# A nanobody against a bacterial AsnC family transcriptional regulator

The target was a bacterial AsnC family transcriptional regulator.

Target sequence: MATAMVLVTADPGKDRKVAQELKKIKGIEGVCLVSGLYDVVATVRGGSAEDILGTVYDKIRALPGVRGSHTMFCLEV

Starting nanobody, numbered sequentially rather than by an antibody scheme: QVQLQESGGGLVQAGGSLRLSCAASGSTFSDDTKGWYRQAPGKQREFVAISIDGLTYVAGSVKGRFTISRDNAKNTVYLQMNSLEPEDTAVYYCNVDLFLDSYWGQGTQVTVSA

Computed backbone of the complex, before any changes:
């Protein structure tokens, strides 16, 4: 089981809609609107790092209003 | 700033192979995200492949036929395209994502004839 924090930037005025759509994607467990350089943070889980990249590139970045994303893979301590 | 130069496109018969290259210059990092996208006439640009931190992911439509690799010493990302089909005909774009910025090349035409 792999985990990543995915930071998302959205088109102006789209951050809440993007966050709502992210919650519908399988493997996403937590979604927060955030302040700062990014607009939304999601916790993404999958069977492997490749599964997480599939969620990011096939699902998250395909949502209307997503401008970009940055994936940070987690090491459990 | 990052500048991207694609090369390796061209005309090839179905079943053939091509290798695309994208040389990046400027402020890039070994752990940046480099990838390939494509846009066929009249269609939206679509994801093809990504390379991040030694991991790769390839779109399902080209899995098993296309391979992405990178050479950090040359600051270059490659797309090896095998078993090409006419449906692969498109302009192929190189992409580098650095933090909040997304950089794109000018694109290279790939045409696959029946």
């Amino acid at each position: 089981m792999a985990t990543a924090m995915v930071l998302v930037t959205a088109d102006p005025g789209k951050d809440r809609k993007v966050a709502q759509e992210l919650k519908k994607i399988k493997g996403i467990e937590g979604v927060c609107l955030v302040s700062g350089l990014y607009d939304v943070v999601a916790t993404v889980r999958g069977g492997s790092a490749e599964d997480i990249l599939g969620t990011v590139y096939d699902k998250i970045r395909a949502l209307p209003g997503v401008r970009g994303s940055h994936t940070m893979f987690c090491l459990e301590v | 700033q990052v500048q991207l130069q694609e090369s390796g496109g061209g005309l090839v018969q179905a079943g053939g192979s091509l290798r695309l290259s994208c040389a990046a210059s400027g402020s890039t990092f070994s752990d940046d995200t480099k990838g390939w996208y494509r846009q066929a006439p009249g269609k939206q640009r679509e994801f093809v492949a990504i390379s991040i931190d030694g991991l790769t992911y390839v779109a399902g439509s080209v899995k098993g036929r296309f391979t992405i690799s990178r050479d950090n010493a040359k600051n270059t990302v490659y797309l090896q395209m095998n078993s090409l089909e006419p449906e692969d005909t498109a302009v192929y774009y190189c992409n580098v994502d650095l933090f909040l910025d997304s950089y794109w090349g000018q694109g290279t035409q790939v045409t696959v004839s029946a």

Every structure and effect on binding described here is a computed prediction, presumably reasonable but never measured.

## CDR2 and CDR3 against the target's helix and loop

Step 1 made Tyr57→Leu in the starting binder, and the predicted hold on the target became far looser. The binder's Tyr57, in CDR2, had lain against the target's helical residues Leu53, Gly54 and Asp58, hydrogen bonding to Asp58. Leucine offers neither a flat ring nor a side-chain donor, which may be why the variant could not be placed reliably. The starting design remained the current lead.

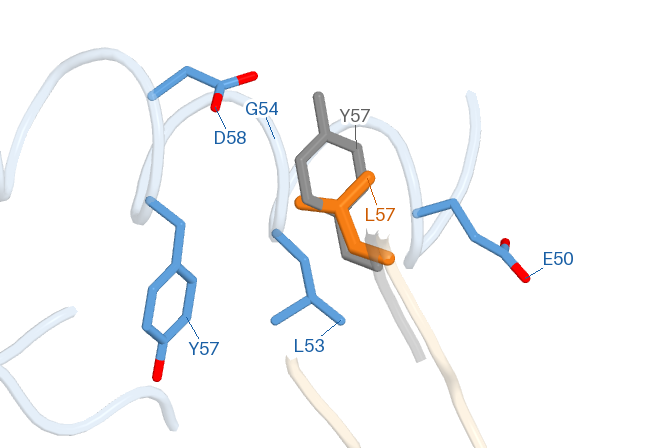
Binder Tyr57→Leu, with the old side chain gray, the new one orange, and target residues including Leu53, Gly54 and Asp58 blue. Dashes in these pictures mark polar contacts in a single prediction; the description keeps to bonds found in a majority of the models.

In step 2, Ile50→Val, Leu55→Ala, Tyr57→Asn and Leu100→Met together yielded a much weaker predicted binder. In CDR2, Ile50 had touched the target's own Tyr57, while Leu55 had covered target Ala49, Leu53 and Phe73. In CDR3, Leu100 had met the target's loop at Leu37 and Tyr38. No convincing complex emerged, perhaps because shrinking three CDR2 side chains removed too much buried surface.

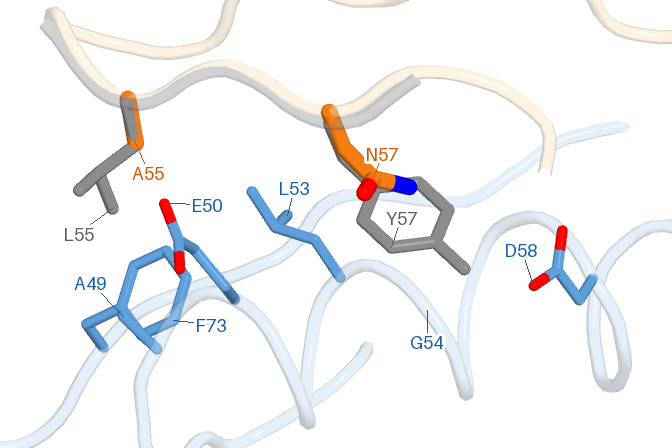
Tyr57→Asn and Leu55→Ala, superposed on the earlier pose, near target Ala49, Leu53, Asp58 and Phe73.

With Thr33→Ile, Ile50→Val, Tyr57→Phe and Asp97→Asn in step 3, binding was expected to fall sharply. The binder's Thr33, in CDR1, had only grazed target Tyr57, but its Asp97, in CDR3, had formed a salt bridge to target Arg61. The variant lacked both that charge and the hydroxyl that reached target Asp58. Either loss could have mattered, though its placement was too uncertain to tell.

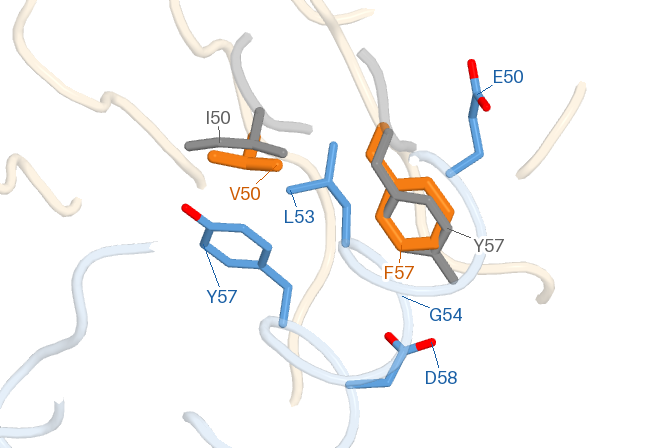
Binder Tyr57→Phe and Ile50→Val beside target Leu53, Tyr57 and Asp58.

Step 4 combined Ile52→Thr, Leu55→Phe, Asp97→Leu and Leu100→Lys, and the modelled grip was far weaker. The binder's Ile52, in CDR2, had rested on target Leu53. Polar groups now replaced hydrocarbon there and opposite target Leu37 and Tyr38, and the acid facing Arg61 was gone. All were plausible costs, but no trustworthy pose emerged and none was tested separately in this step.

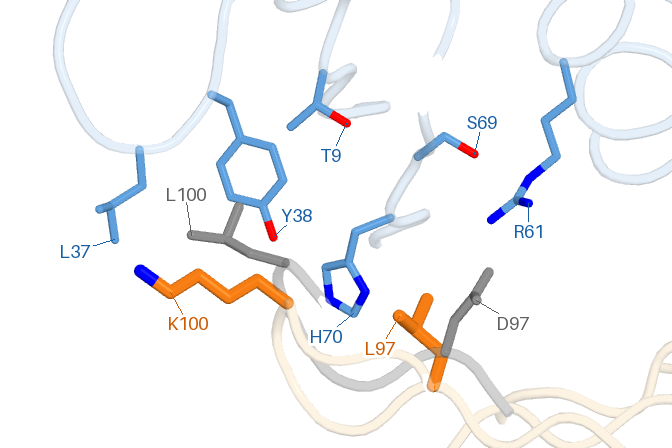
Leu100→Lys and Asp97→Leu with target Leu37, Tyr38, Arg61 and His70.

## The hydrophobic contacts

Leu55→Trp, in step 5, gave a binder predicted to be about equivalent to the current lead, and it was not kept. Where leucine had touched target Ala49, Leu53 and Phe73, the indole touched only Ala49. The position apparently had room for a large ring but gained nothing from it.

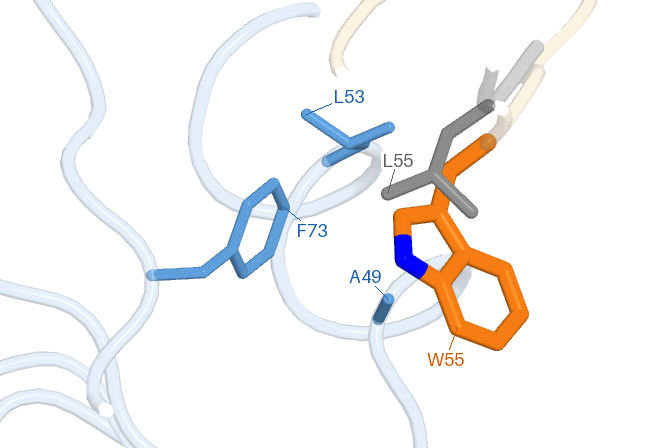
Leu55→Trp beside target Ala49, Leu53 and Phe73.

With Leu100→Ile in step 6, binding was expected to stay roughly level. Isoleucine kept the contacts with target Leu37 and Tyr38, and the binder's neighbouring Phe99 came to lean on Leu37. This loop seemed to accept either aliphatic shape, and the current lead was unchanged.

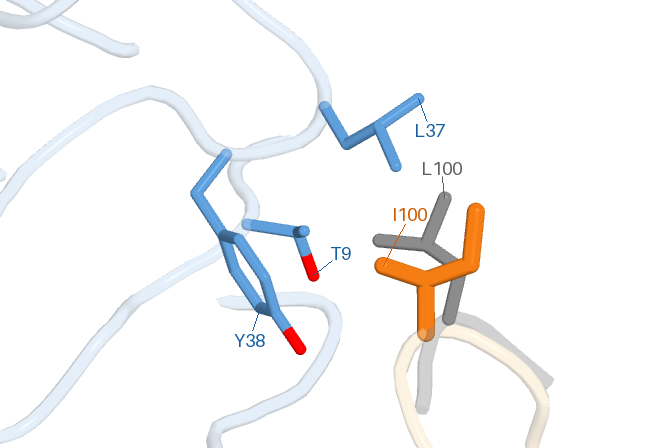
Leu100→Ile near target Thr9, Leu37 and Tyr38.

Step 7 made Ile50→Leu, and the predicted hold loosened. Leucine retained the contact with target Tyr57 and added one with Leu53, so the contacts did not explain the loss. Isoleucine's β-branch may have suited the local backbone better, and it stayed.

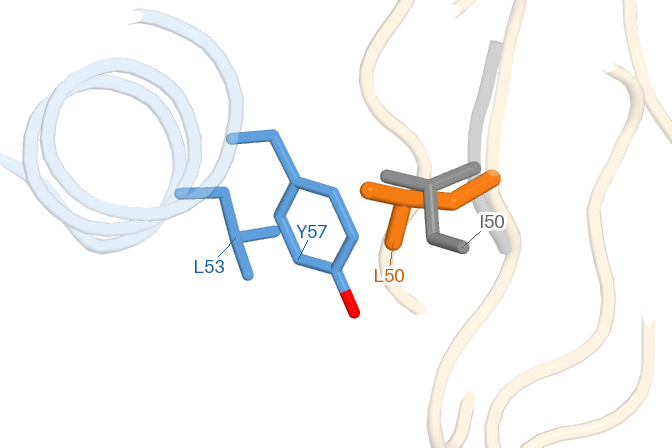
Ile50→Leu against target Leu53 and Tyr57.

In step 8, Ile50→Phe, Ile52→Leu, Tyr57→Thr and Phe99→Leu produced a far looser binder in the prediction. The binder's Phe99 had only brushed target Tyr38, whereas the other three residues had all faced the helix. A ring at position 50 may have crowded target Tyr57 while threonine fell short of Asp58, but there was no dependable structure to check this against.

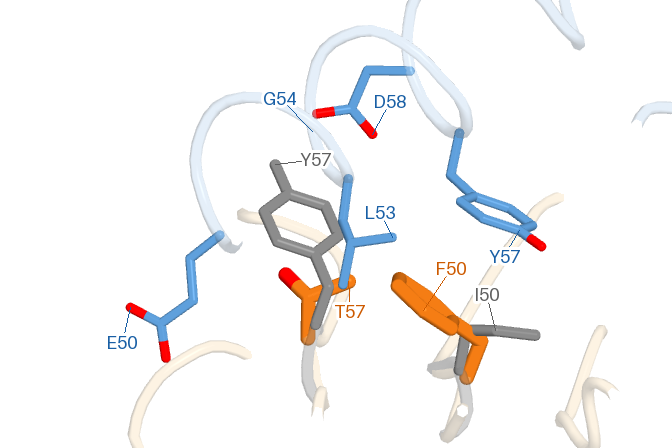
Binder Tyr57→Thr and Ile50→Phe, overlaid on the earlier pose, with target Leu53, Tyr57 and Asp58.

## CDR3 around the target's Arg61

Once Asp97→Leu was made alone, in step 9, binding was expected to decrease. Leucine resembles aspartate in shape but cannot pair with target Arg61, and the variant found no well-defined position on the target. This suggested that the charge mattered, and Asp97 was retained.

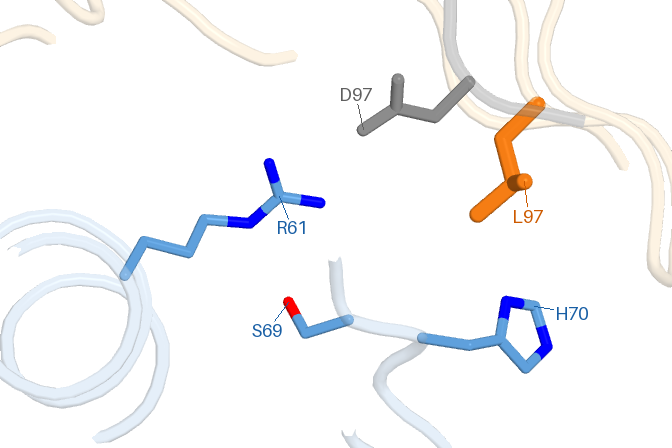
Asp97→Leu near target Arg61, Ser69 and His70.

Step 10 introduced Ile50→Pro, Thr56→Pro, Asp97→Asn and Phe99→Trp, and the computed hold was much looser. The binder's Thr56 had made only glancing contact with target Glu50 and Leu53, but prolines there and at position 50 could have distorted the CDR2 backbone. The charge opposite Arg61 was also removed. The complex was poorly defined, and no single mutation could be blamed.

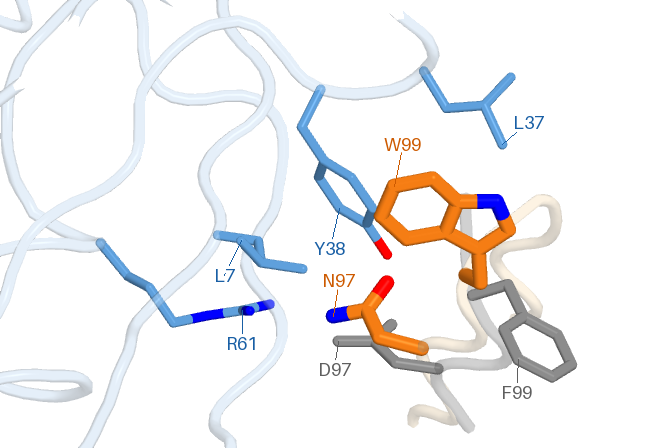
Phe99→Trp and Asp97→Asn, superposed on the earlier pose, with target Leu37, Tyr38 and Arg61.

Leu55→Ser, Tyr57→Ser, Asp97→Asn and Leu100→Ile, in step 11, yielded a far weaker predicted binder with no reliable placement. Leu100→Ile had been neutral alone, so suspicion fell on the others. Serines could hardly cover target Leu53 as the larger residues had, and asparagine could not sustain the salt bridge.

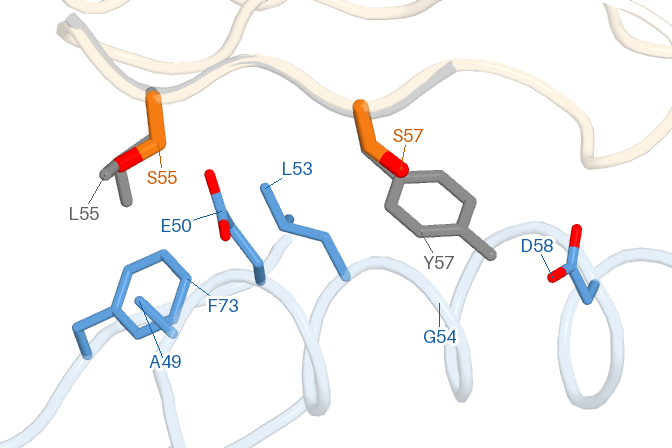
Tyr57→Ser and Leu55→Ser, overlaid on the earlier pose, near target Ala49, Leu53, Asp58 and Phe73.

With Asp97→Tyr in step 12, binding was expected to drop below that of the current lead. The ring lay along the target's strand at Gly68, Ser69 and His70, but the salt bridge to Arg61 disappeared. The added surface apparently did not repay the lost ion pair, and the mutation was dropped.

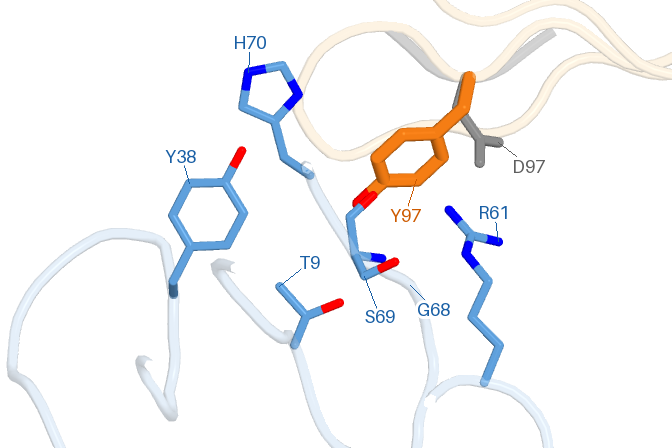
Asp97→Tyr with target Arg61, Gly68, Ser69 and His70.

## The target's strand and its surroundings

Step 13 made Ile52→Phe, and the predicted hold tightened. Isoleucine had touched only target Leu53, whereas the ring reached Thr71 and Phe73 on the strand, and the binder's Ile50 picked up Leu53. A longer, aromatic side chain probably extended the hydrophobic patch from helix to strand. This variant became the current lead.

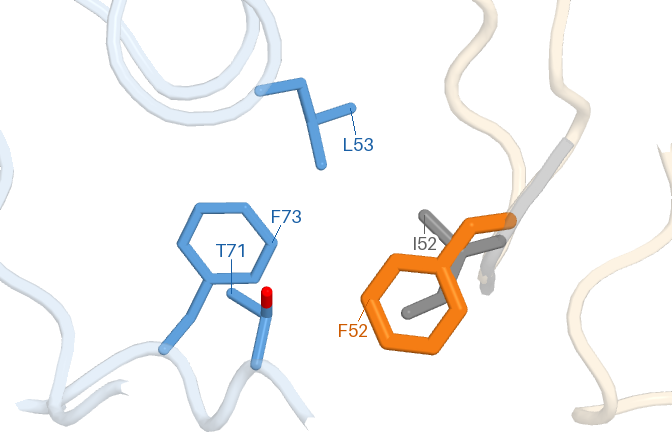
Ile52→Phe among target Leu53, Thr71 and Phe73.

Thr33→Leu, applied to that lead in step 14, gave a much looser modelled binder and was discarded. Threonine had scarcely reached target Tyr57, yet with leucine the binding mode became uncertain. So faint a contact could not explain the loss, although the larger side chain may have lacked room.

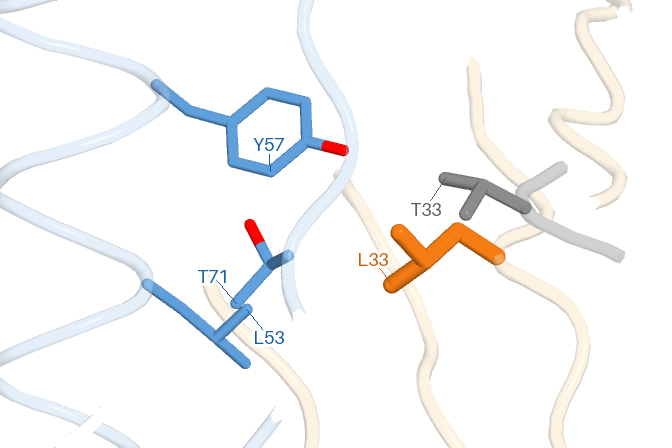
Thr33→Leu near target Leu53, Tyr57 and Thr71.

With Asp97→Val in step 15, binding was expected to decrease steeply. Valine could not replace the salt bridge to target Arg61, and no credible complex formed, so aspartate stayed. Leucine, tyrosine and valine had now each fared worse here, pointing to the missing carboxylate as the common cause.

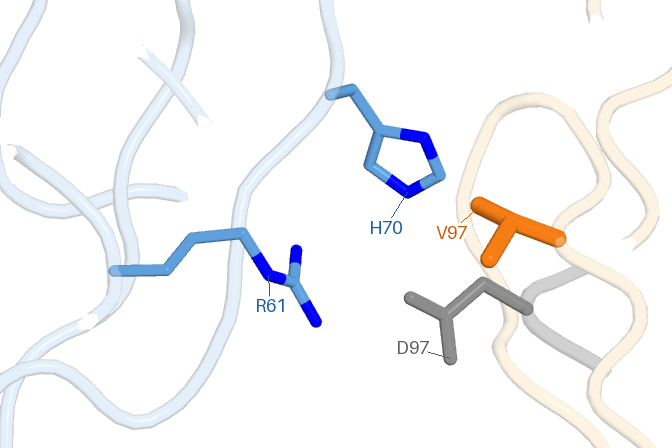
Asp97→Val beside target Arg61 and His70.

Step 16 made Phe99→Pro in CDR3, and the computed grip became tighter. Phenylalanine had merely skimmed target Tyr38. Proline sat against target His70, and its backbone formed a hydrogen bond to Tyr38. Its constrained ring may have held the loop in a suitable shape, and Pro99 joined Phe52 in the current lead.

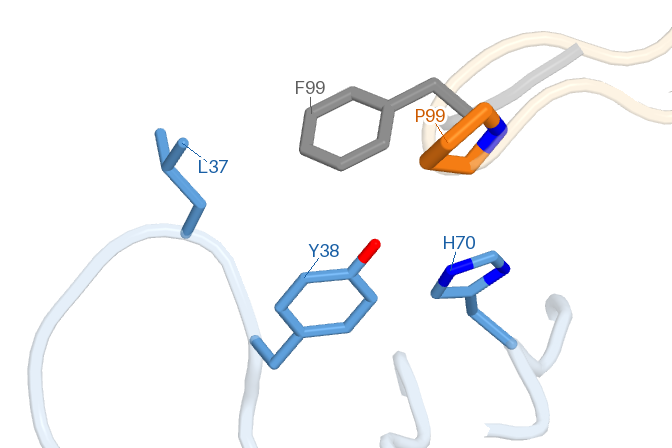
Phe99→Pro with target Leu37, Tyr38 and His70.

## Along the target's helix, from Ala49 to Arg61

In step 17, the binder's Tyr57→His yielded weaker predicted binding, leaving the current lead in place. Histidine still lay against target Leu53, Gly54 and Asp58 and kept the hydrogen bond to Asp58, but binder Ile50 lost touch with Leu53. A smaller ring that can still donate a hydrogen bond seemed a partial substitute, consistent with a milder penalty than leucine had incurred.

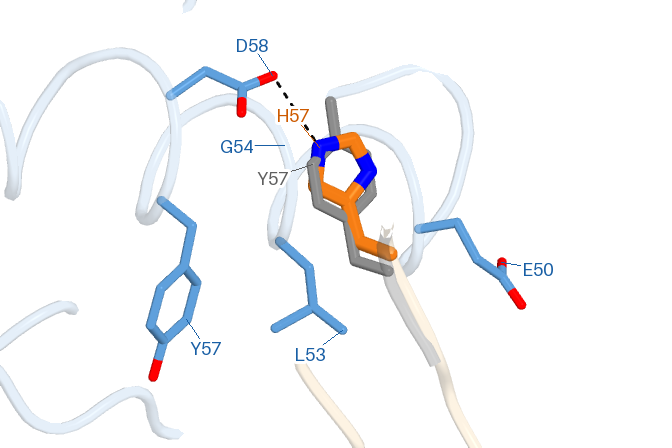
Binder Tyr57→His beside target Leu53, Gly54 and Asp58.

With Tyr57→His, Asp97→Glu, Leu100→Pro and Ser102→Glu together in step 18, binding was expected to increase, and all four were carried forward. The longer Glu97 kept the salt bridge to target Arg61 and also leaned on and hydrogen bonded to target Tyr57. Ser102 had made no consistent contact, but Glu102 paired with Arg61 and hydrogen bonded to the backbone of target Ser69. His57 and Pro100 preserved their predecessors' contacts.

Elsewhere, the binder's framework Tyr37 gained a hydrogen bond to Arg61, and its Phe52 settled against target Leu53 and Thr71. Its Ile50 lost target Leu53, and its Leu55 lost Ala49 and Phe73. Since histidine alone had been unfavorable, the richer polar network around Arg61 was a plausible source of the gain, but none of these CDR3 mutations was tested by itself.

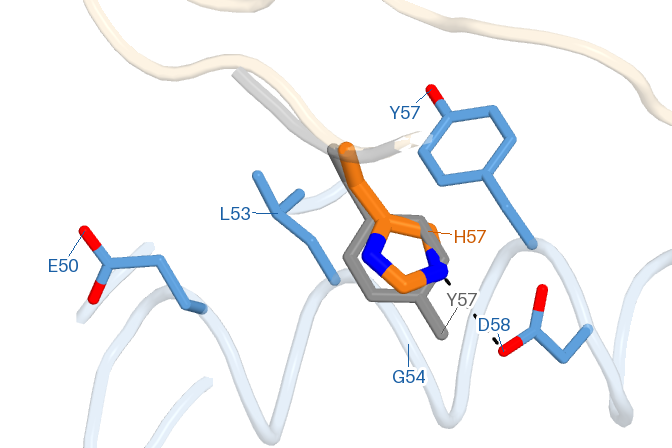
Binder Tyr57→His in the combined variant, with target Glu50, Leu53, Gly54 and Asp58.

Step 19 made Leu55→Ile, and the predicted hold slackened, so leucine was kept. Both side chains touched target Glu50 and Leu53. However, binder Phe52 lost target Leu53 and Thr71, and binder Pro100 lost target Tyr38. Branching next to the backbone may have shifted the whole binder, a problem that tryptophan would not have posed.

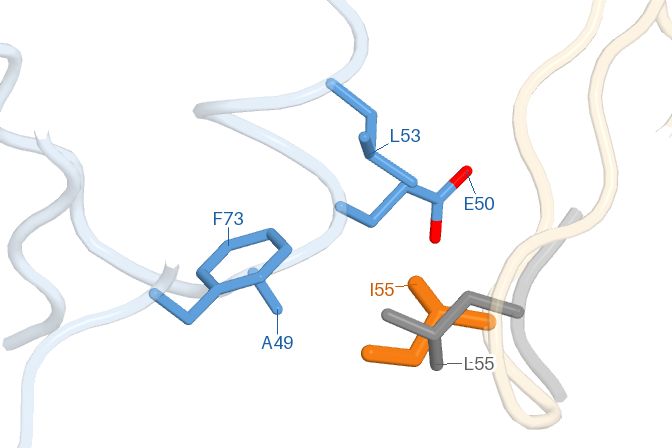
Leu55→Ile near target Ala49, Glu50, Leu53 and Phe73.

## The interface as a whole

The best design came from step 18 and was predicted to bind far better than the starting nanobody, in a confidently modelled complex. It carried Ile52→Phe, Tyr57→His, Asp97→Glu, Phe99→Pro, Leu100→Pro and Ser102→Glu.

Final sequence: QVQLQESGGGLVQAGGSLRLSCAASGSTFSDDTKGWYRQAPGKQREFVAISFDGLTHVAGSVKGRFTISRDNAKNTVYLQMNSLEPEDTAVYYCNVELPPDEYWGQGTQVTVSA

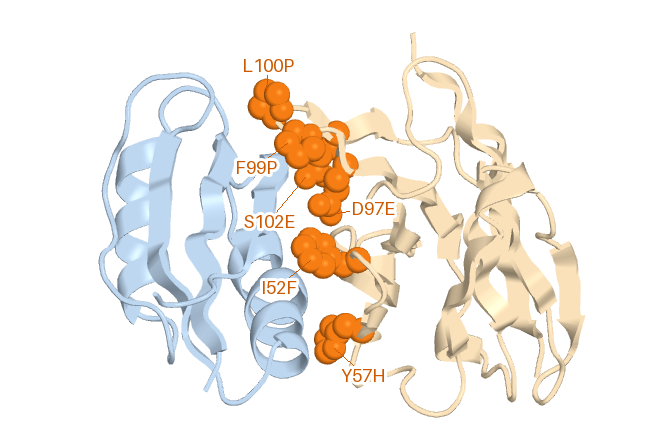
The whole final complex, with the target pale blue, the binder pale orange, and side chains that differ from the start as orange spheres.

The predictions favored a largely hydrophobic CDR2 over the target's helix and strand. Binder Ile50 and framework Phe47 covered target Tyr57, Phe52 spanned target Leu53, Thr71 and Phe73, and Leu55 lay along the helix. Binder position 57 did best with a ring able to hydrogen bond to target Asp58, and tyrosine beat histidine in the direct comparison.

In CDR3, they favored an acid at position 97 facing target Arg61, supported in the best design by Glu102 and framework Tyr37. Proline suited position 99 beside target His70, and a nonpolar residue at position 100 suited target Leu37 and Tyr38.

They argued against removing the charge at binder position 97, placing leucine at 33, 50 or 57, or placing isoleucine at 55. Combinations that shrank the CDR2 side chains or put prolines among them also fared poorly.